User: Which surface of this Streptococcus bacteriocin immunity protein does the minibinder cover?

Target: MFKKKKNEFYNKVTEIYNNQELLLSDKLRDELLKAIKGFQKGDRISYLAYRLFPYVLEETFSKPNKDLKEFKRYLEKVRWKYYFGEILGLAFMRN

Starting binder: SKMEKITVLIDLLITMYILWAILVSVKTNNKKLSKEERADISKKIKDAKENMKVYSKMLKKVLKQ

Here is the predicted structure of the unmutated complex.
């Protein structure tokens, strides 16, 4: 189960990174590379999605592209677990 | 549309501010945090600040359109 979700994340990020037709900004390309390296180091995909989302969102404002918008929606779902997990974790942290 | 972008960005900024505020409060007020937990929270505060800067920059651009 977790391996399938991790493989999906890695595949989607690398597909966007390698898609030359998207003409991604240098800023987003740098952030995607950081996410790939973070994934290879074992960082949680929800954290990586949380870090990527602002830059992918910014790119979708200037570039109306279907693949990029789908990637944004994917990241939006995956990053919820980081945000939700942090708030719950903090609520239960040593009161 | 311009209004949709503004609404999304304001929602993201409010959400990030709440997360940032909770992180700062826990770091300041929870005396039982381990060294590792304190360092982890400090990193998350930095990450939240960085996200808020990006969203704020985007909002400023949209408002100038």
């Amino acid at each position: 189960m977790f391996k399938k979700k991790k493989n999906e994340f890695y595949n989607k990020v690398t597909e966007i990174y390698n898609n030359q037709e998207l003409l991604l900004s240098d800023k987003l390309r740098d952030e995607l590379l950081k996410a790939i390296k973070g994934f290879q180091k074992g960082d949680r995909i929800s954290y990586l999605a949380y870090r990527l989302f602002p830059y992918v969102l910014e790119e979708t404002f200037s570039k109306p592209n279907k693949d990029l918008k789908e990637f944004k929606r994917y990241l939006e779902k995956v990053r919820w677990k980081y945000y939700f997990g942090e708030i719950l974790g903090l609520a239960f942290m040593r009161n | 549309s311009k209004m949709e972008k503004i609404t999304v960005l304001i929602d993201l900024l409010i959400t990030m501010y709440i997360l940032w505020a909770i992180l700062v409060s826990v770091k300041t007020n929870n005396k039982k945090l381990s060294k590792e937990e304190r360092a982890d929270i400090s990193k998350k505060i930095k990450d939240a600040k960085e996200n808020m800067k990006v969203y704020s920059k985007m909002l400023k651009k949209v408002l100038k359109q």

Expert: The binder's two helices cover a mostly helical face. It includes the target's aromatic Tyr47, Tyr50, Phe53, Phe61 and Tyr83, nonpolar Pro54 and Leu90, and charged Arg51, Glu58 and Glu86. All structures and outcomes here are computed predictions, not laboratory measurements.

User: Binder Lys61, in the second helix, forms a salt bridge with target Glu58. What does p.Lys61Arg do?

Expert: It is predicted to be helpful and is carried forward. Arginine keeps the bridge and also packs against Glu58, perhaps through its broader charged tip.

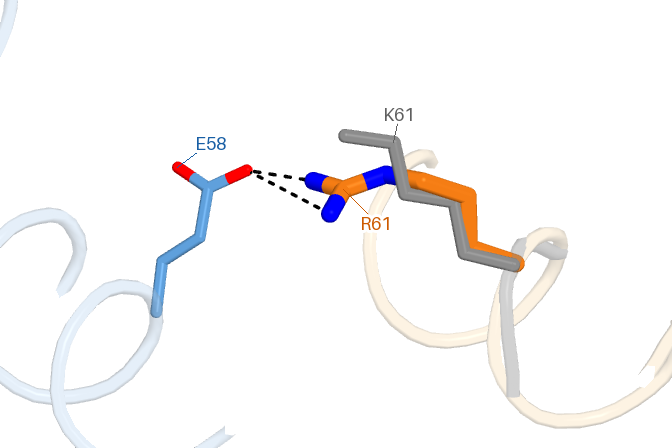
The p.Lys61Arg edit beside target Glu58, with the old side chain gray, the new one orange and the target blue. These views use one predicted model apiece and draw its polar contacts as dashes; the discussion ignores those that don't recur across predictions.

User: In the first helix, binder Leu23 rests on target Leu90. What about p.Leu23Val?

Expert: Predicted affinity is higher, making this the best design so far. Valine has no steady contact here, but the pose shifts: binder Glu4, Thr7 and Asp11 replace Lys5, Leu9 and Leu12 against target Phe61 and Phe53. The gain may come from this repositioning.

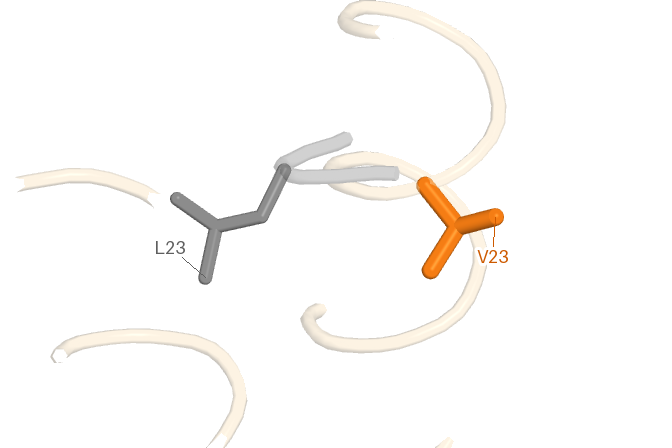
The p.Leu23Val edit, with the old binder laid onto the new pose.

User: Binder Asp47 hydrogen-bonds to target Tyr47 and forms a salt bridge with Arg51, while binder Ala48 grazes target Tyr50. How does p.Asp47Asn + p.Ala48Pro fare?

Expert: It is a far poorer predicted binder. Asn47 hydrogen-bonds to both partners but loses the salt bridge, and binder Lys44 loses target Glu86. Proline still only grazes Tyr50 and probably strains the second helix. Either edit could be responsible.

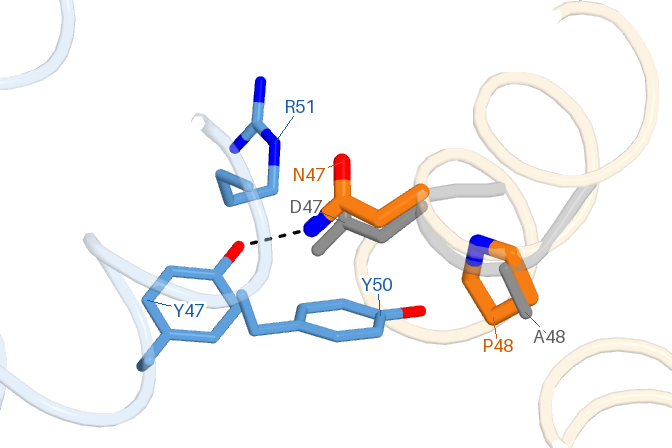
The p.Asp47Asn + p.Ala48Pro edits with target Tyr47, Tyr50 and Arg51.

User: And p.Asn29Glu + p.Lys44Glu? Binder Asn29 just brushes target Met93, and binder Lys44 pairs with target Glu86.

Expert: This is expected to reduce affinity sharply. Glu29 packs against Met93, but Glu44 puts a negative charge near Glu86, and binder Ala21 and Ile22 lose target Leu90. Repulsion is a plausible cause, though neither edit is tested alone.

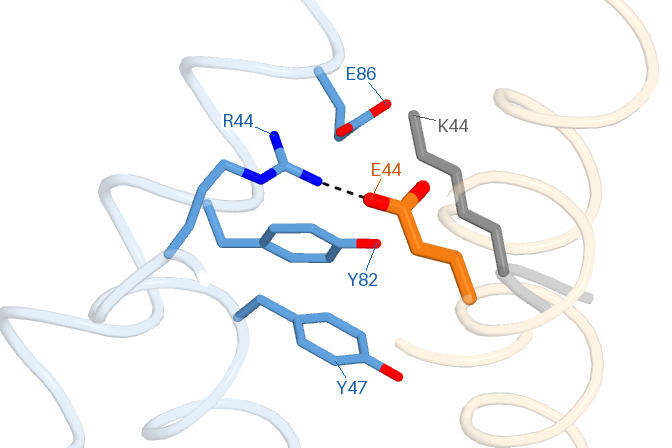
The p.Lys44Glu edit with target Arg44, Tyr47, Tyr82 and Glu86.

User: Binder Lys60, in the second helix, has no lasting target contact. Does p.Lys60Glu matter?

Expert: It is predicted to be harmless but brings no gain, so it is left out. Glutamate makes no steady contact either, which probably explains the tolerance.

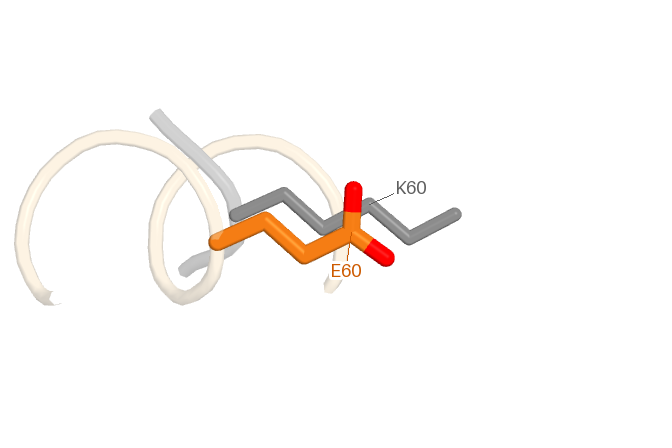
The p.Lys60Glu edit on the binder.

User: Binder Met58 lies against target Pro54, Leu57, Glu58 and Phe61. What happens with p.Met58Gln?

Expert: Predicted affinity is about the same, and methionine stays. Glutamine hydrogen-bonds to target Glu58 and the Pro54 backbone, and still packs against Phe61. These bonds may offset reduced nonpolar packing and the lost bridge from binder Lys57 to target Glu58.

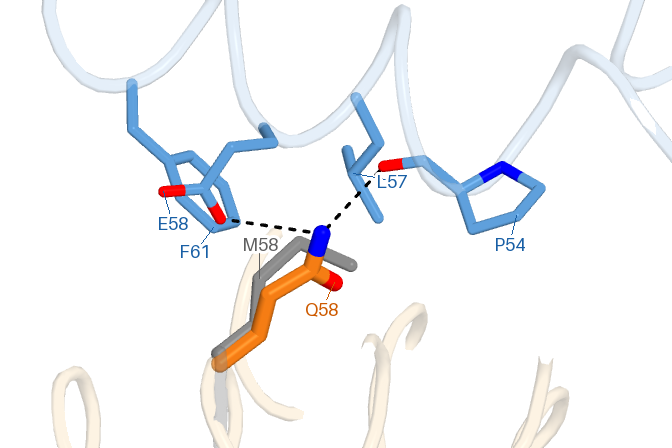
The p.Met58Gln edit with target Pro54, Leu57, Glu58 and Phe61.

User: Binder Met16 and Lys49, one in each helix, have no steady target contacts in the current pose. What about p.Met16Asp + p.Lys49Glu?

Expert: The pair is expected to enhance affinity and joins the best design so far. Asp16 packs against target Tyr50 and Tyr83 and hydrogen-bonds to both, while Glu49 stays out of contact. The pose shifts, returning binder Lys5 and Leu9 to target Phe61, and Leu12 to Phe53. Carboxylates suit tyrosine hydroxyls, which may explain the gain, but neither edit is isolated.

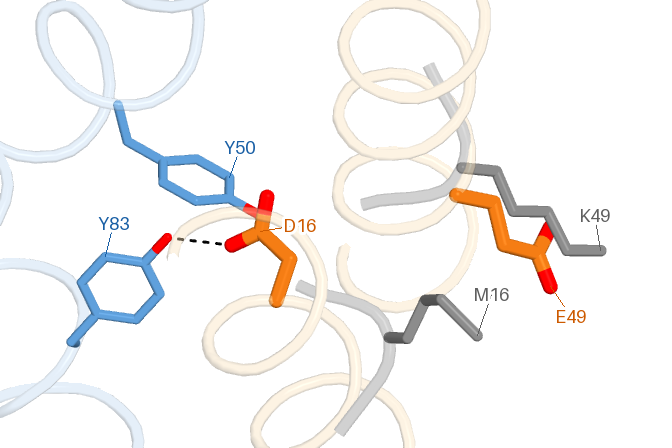
The p.Met16Asp + p.Lys49Glu edits with target Tyr50 and Tyr83, the old binder laid onto the new pose.

User: Binder Arg61 has its salt bridge to target Glu58. What does p.Arg61Lys do now?

Expert: The reversal is predicted to be neutral, and arginine stays. Lysine has no steady contact, so the bridge seems dispensable here. Arginine's earlier advantage may depend on the pose or the surrounding sequence.

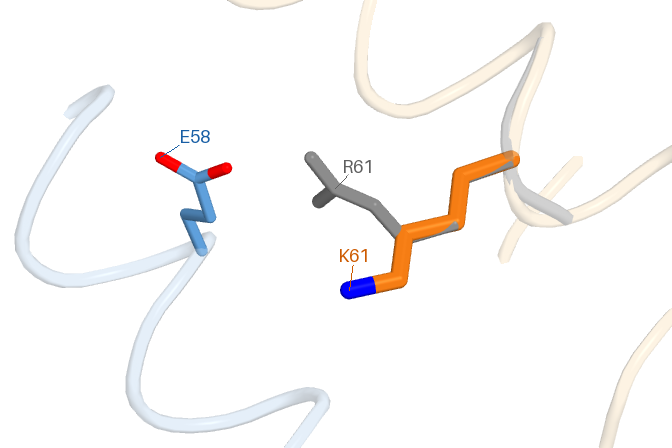
The p.Arg61Lys edit beside target Glu58.

User: Binder Asn51 hydrogen-bonds to target Arg51 and the Tyr50 backbone, and packs against Tyr50 and Pro54. How about p.Asn51Asp?

Expert: It is predicted to be harmful. Aspartate gains a salt bridge to target Arg51 but lacks the amide that donates to the Tyr50 backbone. Binder Asp16 also loses Tyr50. Those losses probably outweigh the new charge pair.

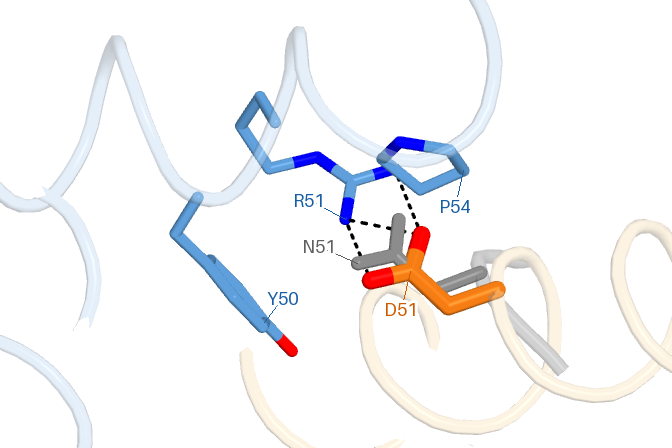
The p.Asn51Asp edit with target Tyr50, Arg51 and Pro54.

User: Binder Leu12 sits against target Phe53. What comes of p.Leu12Phe?

Expert: Predicted affinity hardly moves, so leucine remains. The ring keeps Phe53 and also reaches target Leu57 and Arg79. There seems to be room for it, but the added contacts bring no clear benefit.

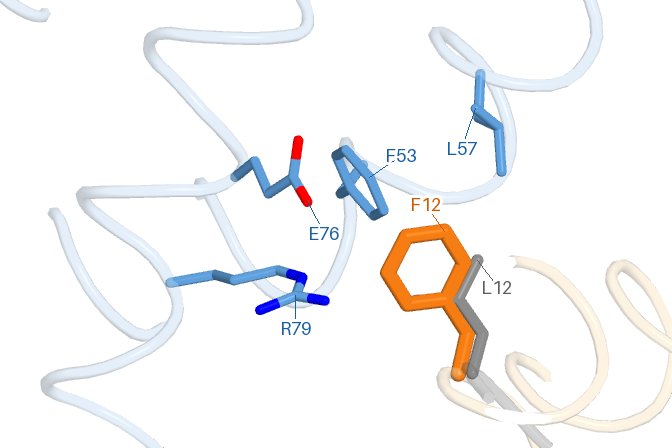
The p.Leu12Phe edit with target Phe53, Leu57, Glu76 and Arg79.

User: Back at binder Asn51, with its bonds to target Tyr50 and Arg51, what about p.Asn51Arg?

Expert: This variant is a poorer predicted binder. Arginine hydrogen-bonds to target Tyr55 but brings a like charge near target Arg51. As with aspartate, the Tyr50 backbone bond and binder Asp16's hold on Tyr50 disappear, suggesting that the small neutral amide supports this network.

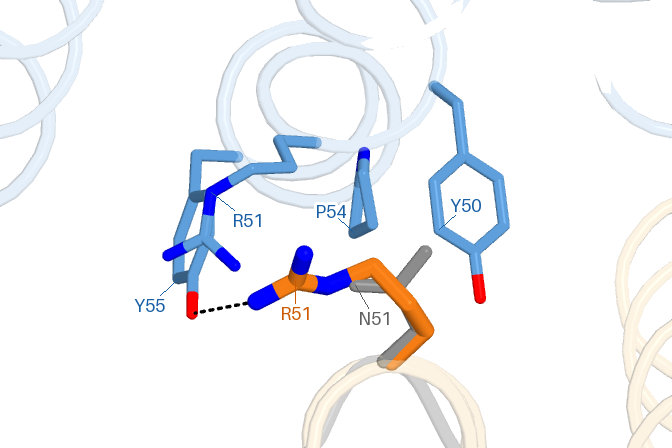
The p.Asn51Arg edit with target Tyr50, Arg51, Pro54 and Tyr55.

User: Binder Lys44 packs against target Glu86 as well as pairing with its charge. What does p.Lys44Met do?

Expert: It is predicted to be harmless, with no gain to carry forward. Methionine keeps the packing without the salt bridge. The positive charge therefore looks optional, and the earlier Glu44 variant probably suffers from more than a missing bridge.

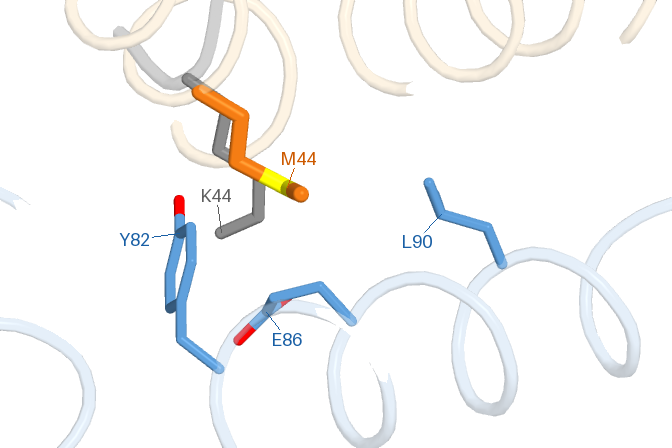
The p.Lys44Met edit with target Tyr82, Glu86 and Leu90.

User: Binder Leu9, early in the first helix, touches target Phe61. And p.Leu9Tyr?

Expert: Predicted affinity is lower. Tyrosine contacts target Leu57 and Phe61, but binder Met58 and Val62 both lose Phe61. The larger ring may crowd a site that the two helices share.

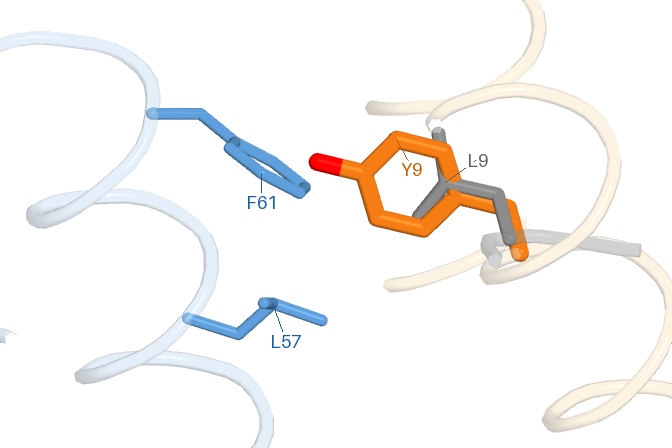
The p.Leu9Tyr edit with target Leu57 and Phe61.

User: Binder Lys32, in the connecting loop, has no steady partner on the target. What about p.Lys32Arg?

Expert: No real change in affinity is expected, and lysine stays. Arginine only skims target Asn95, probably too lightly to matter.

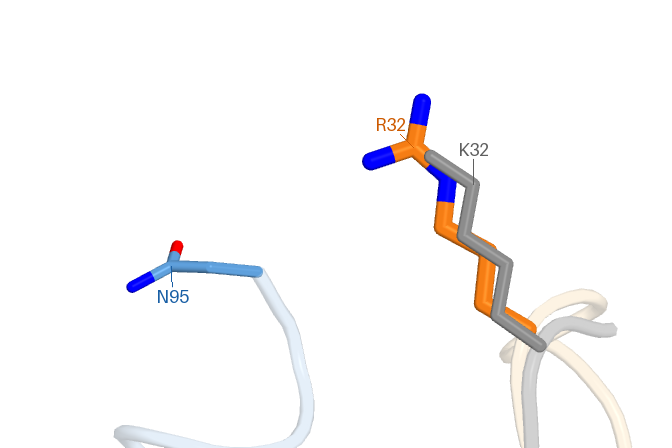
The p.Lys32Arg edit near target Asn95.

User: In the current pose, binder Val23 touches target Leu90. How does p.Val23Tyr compare?

Expert: It is an equally good predicted binder, so valine is retained. Tyrosine keeps Leu90 and hydrogen-bonds to target Glu86. Its tolerance suggests that small size alone does not explain valine's earlier advantage over leucine.

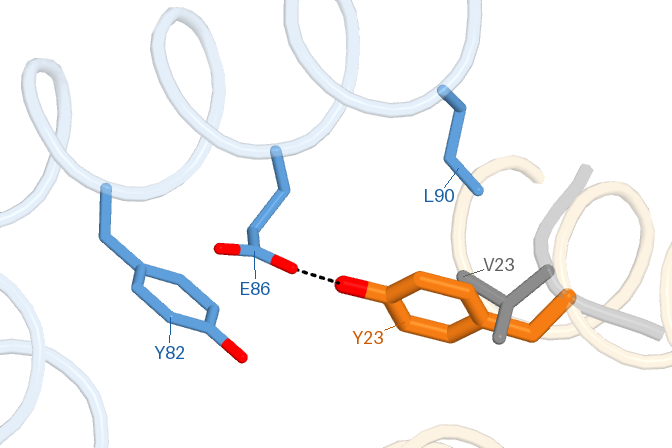
The p.Val23Tyr edit with target Tyr82, Glu86 and Leu90.

User: Neighboring binder Ile22 also leans on target Leu90. What does p.Ile22Tyr do?

Expert: It is predicted to be neutral and is not kept. Tyrosine packs against target Ile87 and Leu90 and hydrogen-bonds to the backbone at Ile87 and Ala91. The contacts do not explain why this yields no gain.

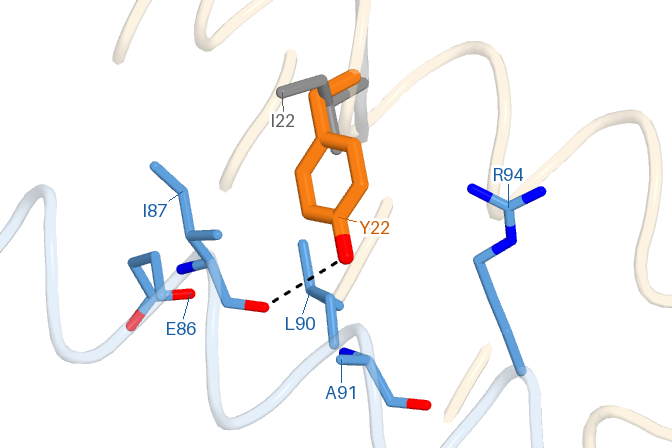
The p.Ile22Tyr edit with target Glu86, Ile87, Leu90, Ala91 and Arg94.

User: Which design comes out best overall?

Expert: The one carrying p.Met16Asp + p.Leu23Val + p.Lys49Glu + p.Lys61Arg. It is a far better predicted binder than the start, and its interface is modelled with confidence.

Final binder: SKMEKITVLIDLLITDYILWAIVVSVKTNNKKLSKEERADISKKIKDAEENMKVYSKMLKRVLKQ

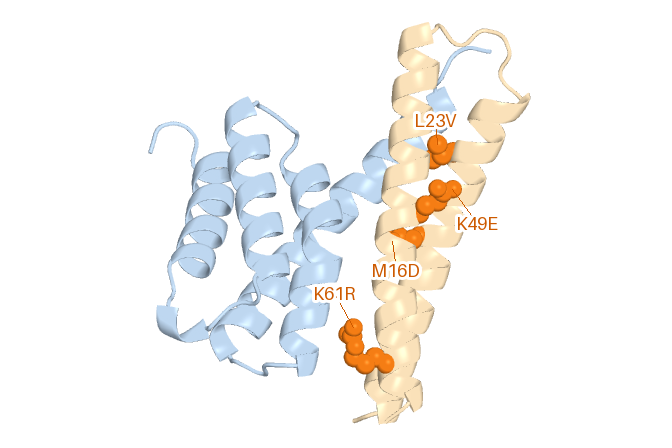
The whole final complex, with the target pale blue, the binder pale orange and side chains that differ from the start as orange spheres.

User: So what does this target want from a binder?

Expert: The predictions favor a polar center flanked by nonpolar packing. In the center, they favor binder Asn51, whose amide bonds to the target's Tyr50 backbone and Arg51. The best design also has Asp16 between target Tyr50 and Tyr83, and Asp47 against target Tyr47 and Arg51, though both positions are tested only in paired edits.

On one flank, binder Leu9, Met58 and Val62 share target Phe61, and Leu12 covers Phe53. On the other, binder Ile22, Val23 and Val26 meet target Leu90. Binder positions 12, 22 and 23 accept aromatic rings, and 58 accepts glutamine, without predicted gain. Near target Glu86, binder position 44 takes lysine or methionine, while arginine at binder position 61 helps in one setting and is optional in another.

The predictions argue against aspartate or arginine at binder position 51 and tyrosine at position 9. They most strongly disfavor the pair that puts an acid beside target Glu86, and the pair that removes binder Asp47's charge while adding a proline to its helix.